# Antibody mutations against a halobacterial output domain-containing protein

The target is a halobacterial output domain-containing protein from Marivita, or possibly one domain of it.

Target sequence: MSECARTPVETSRCVIEAILRDLSDTYTGLDGGGIASITQDATWKYTVAIAREERLDLITYTVVLHDDGMVEITDRAKSTKSY

Starting antibody Fv, with heavy (HC) and light (LC) chains each numbered sequentially: VH: EVQLQQSGAELVKPGASVKLSCTASGFTIINDAIHWVKQRPEQGLEWIGRINAGDGETKYDPKFQGKATITADTSSNTAYLQLSSLTSEDTAVYYCARLGKRNYWGQGTTLTVSS VL: DIVLTQSQKFMSTSVGDRVSVTCKASQNIGRYLAWYQQKPGQSPKALIYSARRRASGVPDRFTGSGSGTDFTLTISNVQSEDLAEYFCQQDLEYPITFGGGTKLEIK

Folding the sequences together gives this model.
């Protein structure tokens, strides 16, 4: 956690780890195809596409890197998109 | 120390508008979502909406579309809830909150709409 | 909208007991459920987030469990200060919704 502010790559690793941890709370079953994409929409905003049988779940995360190096998810918005 | 300090109680007449404020200290709202929640006496909690203060994006419960307007001023670290065309049904305690892991609620603002 | 149902509006218990407050969601919400405590005259205080994770400063006797549609807040070794109303809340999708609440009385 304290290394999350050292370089842009370390920050990205910490952000992606936080997002993956949050996704584990939602997608606990064996259904679907997993992560189809992760897109950085802006410096602190990421959209994850999760493949489902007949749709994509699009989850947009807003994150913050605190002064102590902690990454926190501050907003999450879910939508769906049909194939 | 994190705080969300809300403006004081309001007594207003039907048909008026009111703007309630919520000022953060101990964190900056620019990277946060600030939520507004209504609680009537002896009743449950109703989510009104939220603002992402960094980009101004809002979401509302459809029941509050046209009633509520949520804004933020990042320079004063303050979020606002404006309620229009007040009726007795708007009499309630209104909370601002940061939800999720860093959950924190303001102390609430009592709004009384009375002739 | 996702409806959260707390089937018991009132519960009565004694100091030292174990009590469970239930919340049922109208659809699968994974683990996107929080529990709140609201004491008389106070604002809500978060107890549990992500179904089972305790908020900072919350005593070990508060535990959350469940996923999907059925969730439980368990209070072990109930204390007199646990007199409060308890609400569940989902944050899977907007609009955010709350349960109707369960009032816990201590004999």
């Amino acid at each position: 956690m304290s290394e999350c502010a050292r370089t842009p790559v370390e920050t990205s690793r910490c952000v992606i780890e936080a997002i993956l941890r949050d996704l584990s709370d939602t997608y606990t079953g064996l259904d679907g195809g997993g992560i189809a994409s992760i897109t950085q929409d802006a410096t602190w905003k990421y959209t994850v596409a999760i493949a489902r049988e007949e749709r994509l779940d699009l989850i947009t995360y807003t994150v913050v890197l605190h002064d102590d190096g902690m990454v926190e998810i501050t907003d999450r918005a879910k939508s769906t998109k049909s194939y | 120390e994190v705080q969300l300090q809300q403006s004081g109680a309001e007594l207003v007449k039907p048909g008026a508008s009111v703007k309630l404020s919520c000022t953060a200290s101990g964190f900056t709202i620019i990277n946060d979502a600030i939520h507004w929640v209504k609680q009537r006496p002896e009743q449950g909690l109703e989510w009104i909406g939220r603002i992402n203060a960094g980009d101004g994006e809002t979401k509302y419960d459809p029941k509050f579309q046209g009633k509520a307007t949520i804004t933020a001023d990042t320079s004063s670290n303050t979020a606002y809830l404006q309620l229009s065309s007040l009726t007795s049904e708007d009499t309630a305690v209104y909370y601002c909150a940061r939800l999720g892991k860093r959950n924190y609620w303001g102390q609430g603002t009592t709004l009384t709409v009375s002739s | 909208d996702i409806v959260l149902t707390q089937s018991q509006k009132f519960m009565s218990t004694s100091v030292g007991d174990r009590v469970s407050v239930t919340c049922k969601a109208s659809q699968n919400i994974g683990r996107y459920l929080a529990w709140y405590q609201q004491k008389p005259g106070q604002s809500p205080k978060a107890l549990i987030y992500s179904a089972r994770r305790r908020a900072s400063g919350v005593p070990d006797r508060f535990t959350g469990s469940g996923s999907g549609t059925d969730f439980t807040l368990t209070i072990s070794n109930v204390q007199s200060e646990d007199l409060a109303e308890y609400f569940c809340q989902q944050d899977l999708e907007y609009p955010i919704t709350f349960g109707g609440g369960t009032k816990l009385e201590i004999k």

All structures and effects on binding described here are a model's best estimates, and none has been measured.

## HC N31->D

HC N31, in CDR-H1, rests against target V64 and hydrogen-bonds through its backbone to target T74. The mutation to aspartate gives a worse predicted binder, and the starting design remains the incumbent. The variant has no reliable pose, so its contacts cannot explain the result. Aspartate keeps the size of asparagine, but a charge may be costly beside a hydrophobic valine.

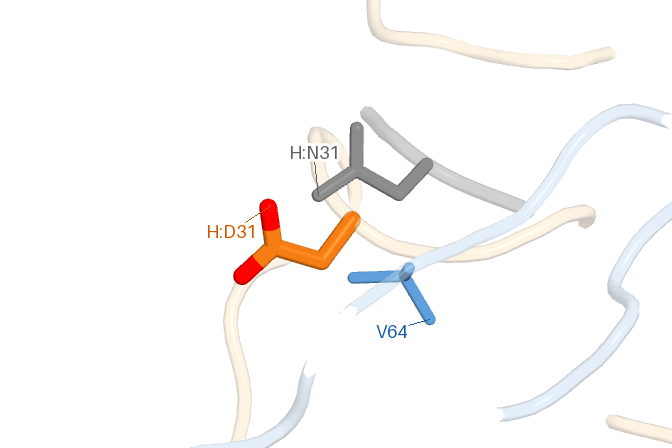
HC N31->D beside target V64, with the old side chain gray, the new one orange and target residues blue. Only one of the repeated predictions is pictured each time, with dashes for its possible hydrogen bonds; some don't hold up in repeat predictions, and the text doesn't count them.

## HC R102->G

HC R102, in CDR-H3, lies against target E72 and forms a salt bridge with it. With glycine in its place, predicted affinity falls, and the arginine stays. Again the model cannot place the variant with confidence. Glycine offers neither charge nor contact surface and may loosen the loop, any of which could account for the loss.

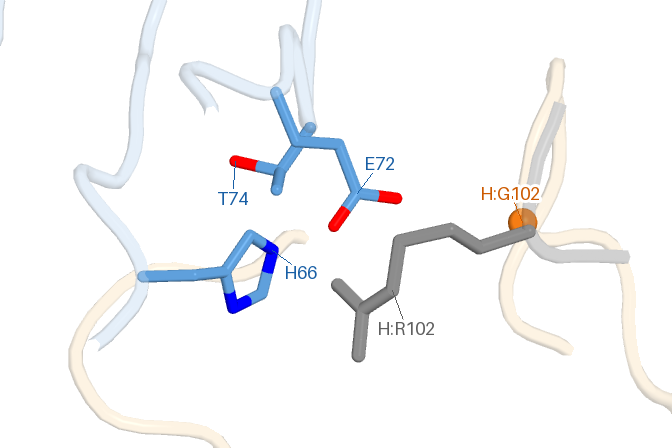
HC R102->G with target H66, E72 and T74.

## LC Y32->E

LC Y32, in CDR-L1, touches target D22, T26 and R76 and hydrogen-bonds to D22 and T26. Following mutation to glutamate, the target is expected to be bound less well than by the incumbent, which is retained. The pose is too uncertain to read, but replacing a broad ring with a flexible acid probably sacrifices packing.

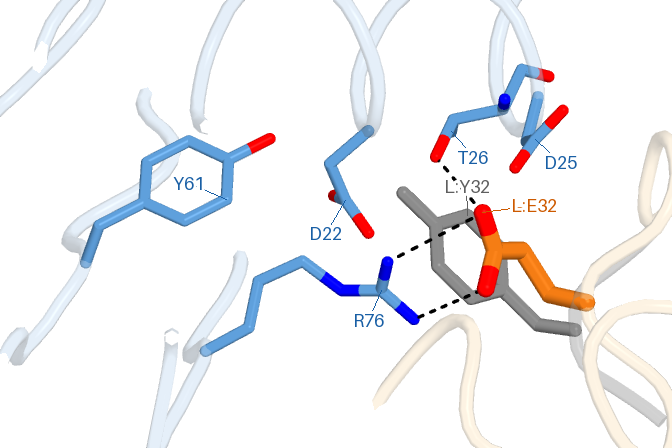
LC Y32->E with target D22, D25, T26, Y61 and R76.

## LC L92->D

LC L92, in CDR-L3, leans on target K78. The aspartate variant is predicted to be a stronger binder and becomes the incumbent. LC D92 forms salt bridges with target R76 and K78, and its backbone hydrogen-bonds to R76, although neighbouring LC D91 loses its own bridge to that arginine. This end of the target strand is basic, so an acid plausibly complements it better than leucine does.

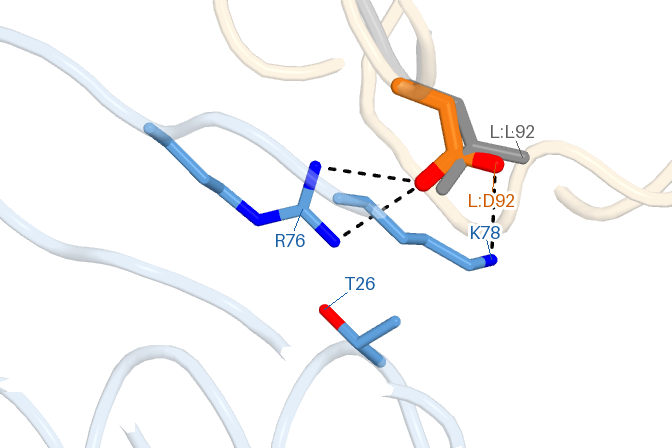
LC L92->D with target T26, R76 and K78.

## LC G30->E

LC G30, in CDR-L1, makes no lasting contact with the target. Glutamate here yields a better predicted binder and is carried forward.

The new side chain lies along target Y27, hydrogen-bonds to T28 and to the backbone of T28 and G29, and forms salt bridges with target R52 and R55. Adjacent LC R31 gains contact with target T26 and T28, including a backbone-to-backbone hydrogen bond with T26. Engaging this loop and the arginines apparently outweighs both the nearby negative charge of target D57 and the loss of the hydrogen bond from LC Y32 to T26.

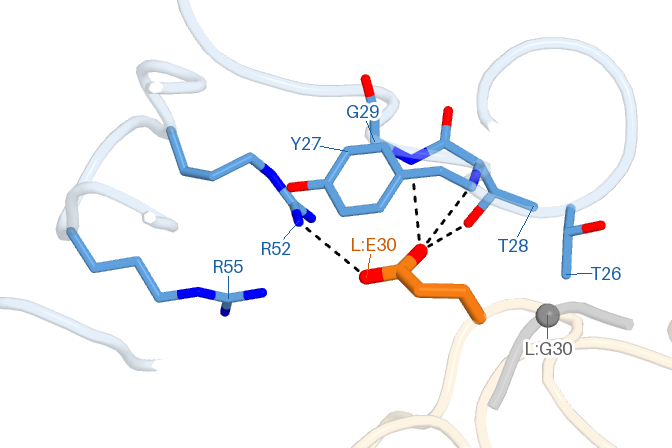
LC G30->E with target T26, Y27, T28, G29, R52 and R55.

## HC N31->Q / LC Y94->F

In the incumbent, HC N31 touches target V64, while LC Y94, in CDR-L3, covers target A77 and hydrogen-bonds to target D75. When they become glutamine and phenylalanine, predicted affinity holds steady, and neither mutation is adopted.

HC Q31 keeps the V64 contact and makes a backbone hydrogen bond to target T74. LC F94 still covers A77 but has no hydroxyl for D75. Both mutations are conservative, and this variant alone cannot distinguish two neutral effects from opposing ones.

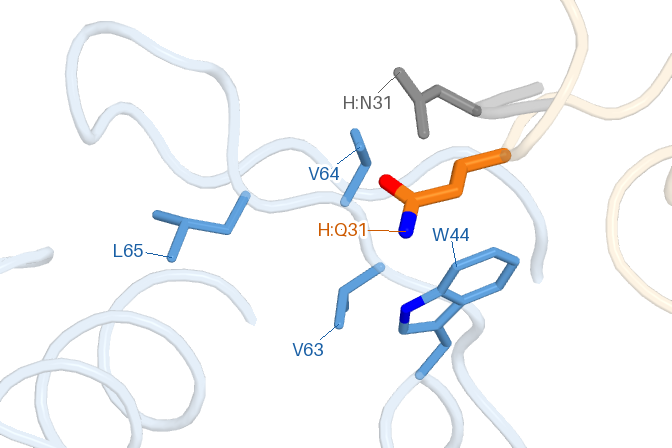
HC N31->Q with target W44, V63, V64 and L65, the old binder overlaid on the new pose.

## HC D32->S / LC Y32->L

HC D32, in CDR-H1, only grazes target T74. LC Y32 now contacts target T26, Y27 and R76 and hydrogen-bonds to target D22 and R76. Following the change to serine and leucine, the target is predicted to be bound more weakly, so both original residues stay.

HC S32 remains peripheral. LC L32 reaches T26 and R76 but loses Y27 and the hydrogen bonds, and LC E30 loses its bridge to target R55. The missing ring is the likelier cause, though the two mutations are not tested apart.

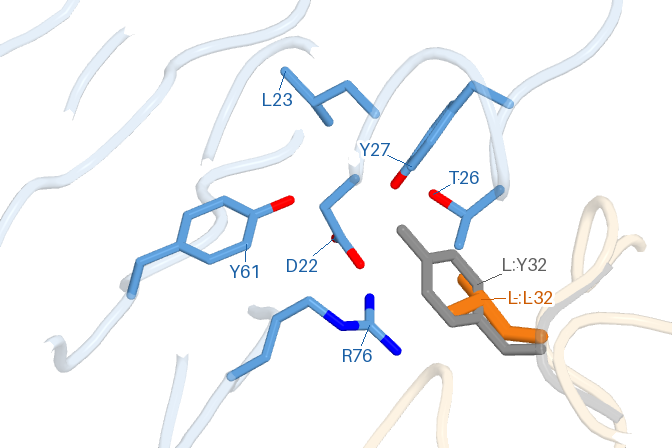
LC Y32->L with target D22, L23, T26, Y27, Y61 and R76.

## LC Y94->N

LC Y94 sits over target A77 and hydrogen-bonds to target D75. The asparagine variant is a weaker binder by prediction and is discarded. LC N94 holds no steady contact, and LC Y32 and LC D92 lose hydrogen bonds to target R76. A short polar side chain seems unable to replace the surface that a ring presents to A77.

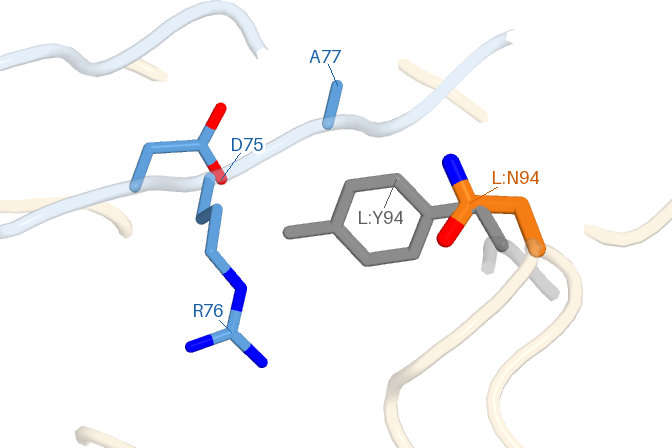
LC Y94->N with target D75, R76 and A77.

## HC G100->L / LC R53->L

HC G100, in CDR-H3, has no stable target contact, and LC R53, in CDR-L2, forms a salt bridge with D25 in the target helix. Leucine at both positions makes a better predicted binder, and both are carried forward.

HC L100 lies across target I73, D75 and R76, while LC L53 keeps touching D25 without the charge pair. HC R98 gains a salt bridge to target E72, although LC E30 sheds some hydrogen bonds. Filling the space beside the target strand is a plausible source of the gain, but the credit belongs to the pair.

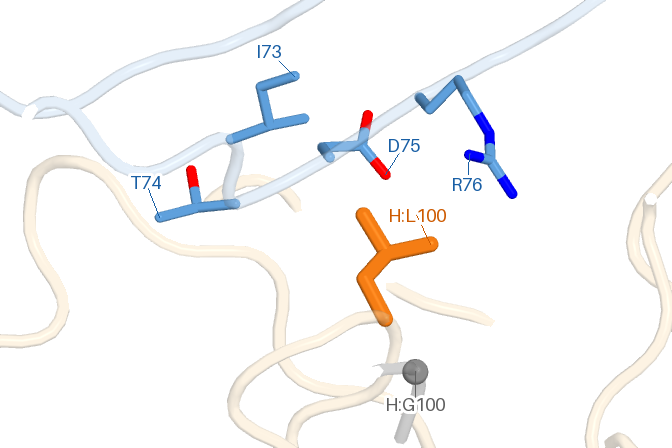
HC G100->L with target I73, T74, D75 and R76.

## HC N52->D

HC N52, in CDR-H2, touches and hydrogen-bonds to target D75. With aspartate there, computed affinity is about level, and the incumbent stands. HC D52 leaves D75 and pairs with target K45, while HC H35 picks up a hydrogen bond to D75. One polar interaction appears to be traded for others of similar worth.

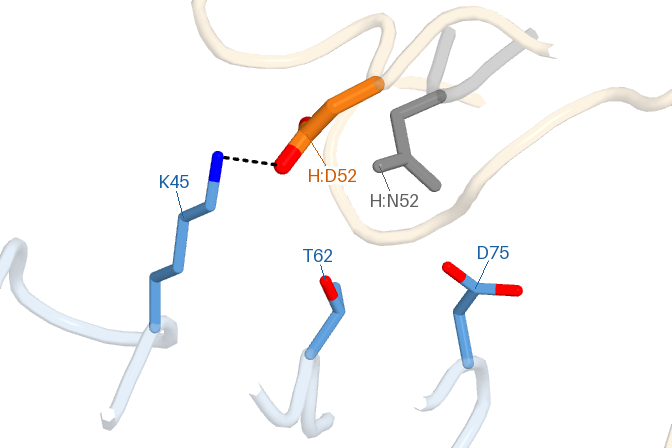
HC N52->D with target K45, T62 and D75.

## LC D92->G

LC D92 forms a salt bridge with target K78. Following mutation to glycine, the target is expected to be bound less tightly, and the aspartate is kept. LC G92 makes only a backbone-to-backbone hydrogen bond with K78, and LC E30 exchanges target R52 for K78 as a partner. Since both leucine and glycine fare worse than aspartate, the negative charge is probably what this position contributes.

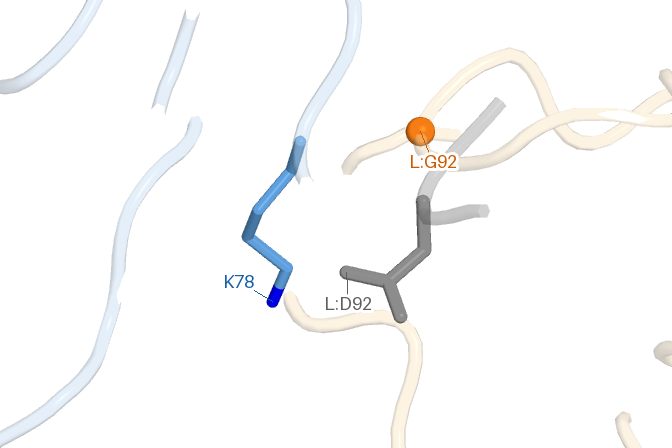
LC D92->G with target K78.

## LC Y32->E

In the present incumbent, LC Y32 nestles among target T26, Y27, R76 and K78. The glutamate variant is predicted to be a far weaker binder and is dropped.

LC E32 gains a salt bridge to R76 and still touches T26, but loses Y27 and K78. The disturbance spreads: HC L100 leaves target I73, HC R98 loses target E72, and LC E30 loses target R52. The ring seems to seat both chains on the target, a role that a new charge pair does not fill.

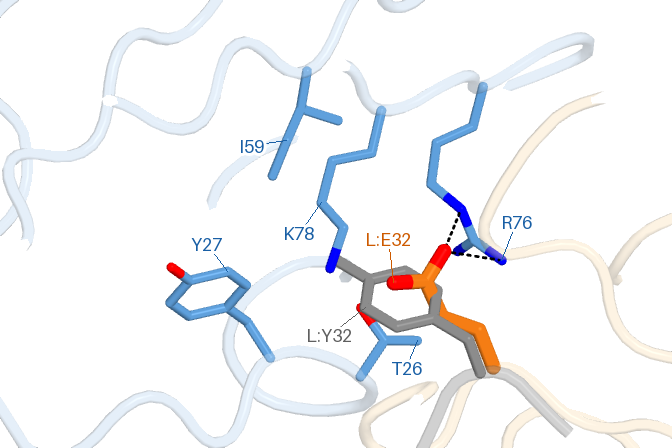
LC Y32->E with target T26, Y27, I59, R76 and K78.

## HC N31->Q

HC N31 contacts target V64 and bonds through its backbone to target T74. Glutamine alone brings essentially no change in predicted binding, so asparagine remains. HC Q31 preserves both interactions and also reaches target W44, to no evident benefit. The site appears to accept a neutral amide of either length, in contrast to aspartate.

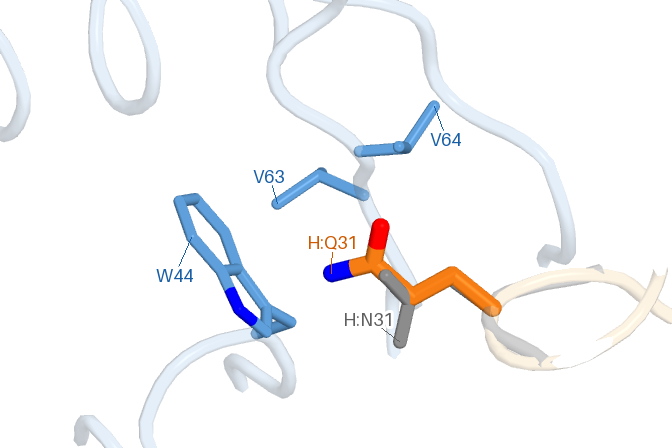
HC N31->Q with target W44, V63 and V64.

## HC L100->K / LC R31->K

HC L100 lies on target I73, D75 and R76. LC R31 touches target T26 and T28 and shares a backbone hydrogen bond with T26. With lysine at both positions, predicted affinity falls, and the incumbent is unchanged.

HC K100 touches target T74 and D75 but leaves I73 and R76, and CDR-H1 loses contacts with the same strand. LC K31 shifts to salt bridges with target D22 and D25. These charge pairs seem not to repay the lost packing and backbone bonds, though neither mutation can be blamed alone.

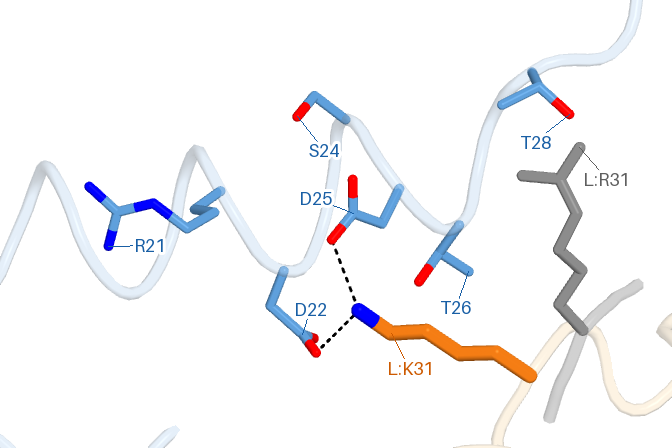
LC R31->K with target R21, D22, S24, D25, T26 and T28.

## LC Y94->F

LC Y94 now rests on target A77 without a hydrogen bond to target D75. The phenylalanine variant is predicted to be a stronger binder and becomes the incumbent.

LC F94 makes the same contact, so the contacts do not explain the gain. Removing a hydroxyl that has no target partner may lower the cost of burying the ring. That would fit the neutral result of the earlier double mutation, made when the tyrosine still bonded to D75.

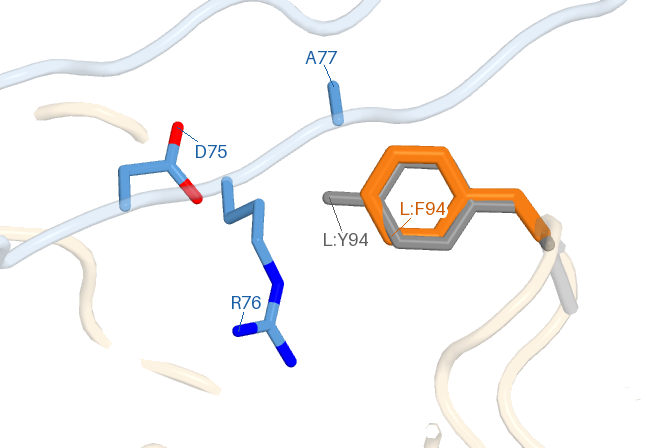
LC Y94->F with target D75, R76 and A77.

## LC E30->D

LC E30 lies against target Y27 and T28, bonds to the T28 backbone and bridges to target R52 and R55, close to target D57. Following mutation to aspartate, the target is expected to be bound about equally well, and glutamate stays.

LC D30 keeps the loop contacts and adds a hydrogen bond to T28, while losing the salt bridges and the proximity to D57. These changes may cancel, or the loop contacts may matter more than the arginines.

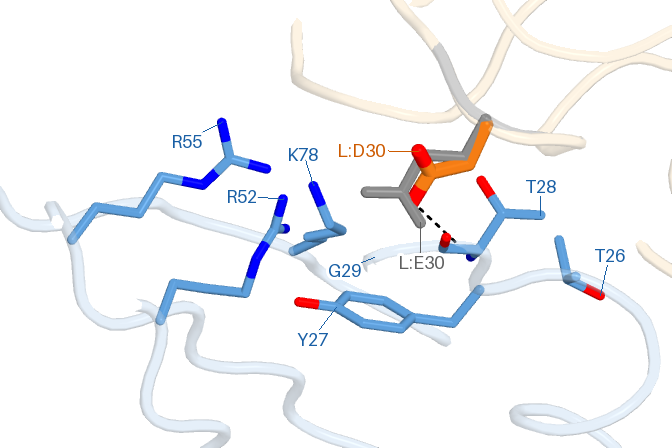
LC E30->D with target T26, Y27, T28, G29, R52, R55 and K78.

## What the target wants from a binder

The best design overall carries HC G100->L and LC G30->E / R53->L / L92->D / Y94->F. It is predicted to bind far better than the starting design, with a confidently modelled interface.

Final sequence: VH: EVQLQQSGAELVKPGASVKLSCTASGFTIINDAIHWVKQRPEQGLEWIGRINAGDGETKYDPKFQGKATITADTSSNTAYLQLSSLTSEDTAVYYCARLLKRNYWGQGTTLTVSS VL: DIVLTQSQKFMSTSVGDRVSVTCKASQNIERYLAWYQQKPGQSPKALIYSARLRASGVPDRFTGSGSGTDFTLTISNVQSEDLAEYFCQQDDEFPITFGGGTKLEIK

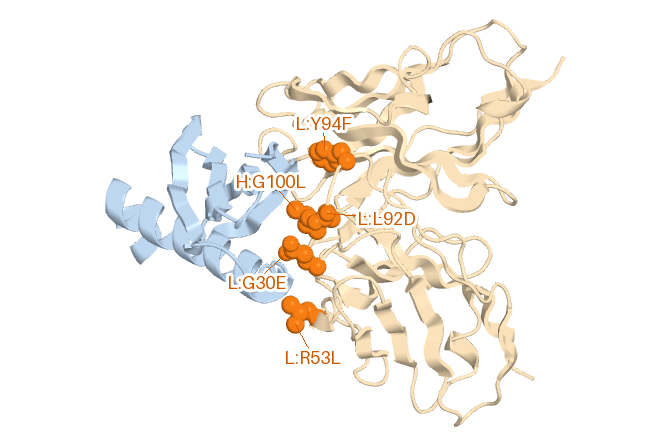
The whole final complex, with the target pale blue, the binder pale orange and side chains that differ from the start as orange spheres.

The predictions favor a binder that covers the target strand from E72 to K78 together with the helix end and loop from D25 to T28. Along the strand, charges should be matched: HC R102 and HC R98 face target E72, HC R50 faces D75, and LC D91 and LC D92 face R76 and K78. Of these, only HC 102 and LC 92 are tested directly. An acid of either length at LC 30 suits target Y27 and T28.

Between the charges, the predictions favor bulk: tyrosine at LC 32, an aromatic ring at LC 94 over target A77, preferably phenylalanine in the final setting, and leucine at HC 100, supported only together with leucine at LC 53. HC 31 accepts either neutral amide, and HC 52 tolerates asparagine or aspartate.

They disfavor an acid at HC 31 or LC 32, glycine at HC 102 or LC 92, asparagine at LC 94, and paired lysines at HC 100 and LC 31. On this target, a new salt bridge seems a poor exchange for a well-seated ring.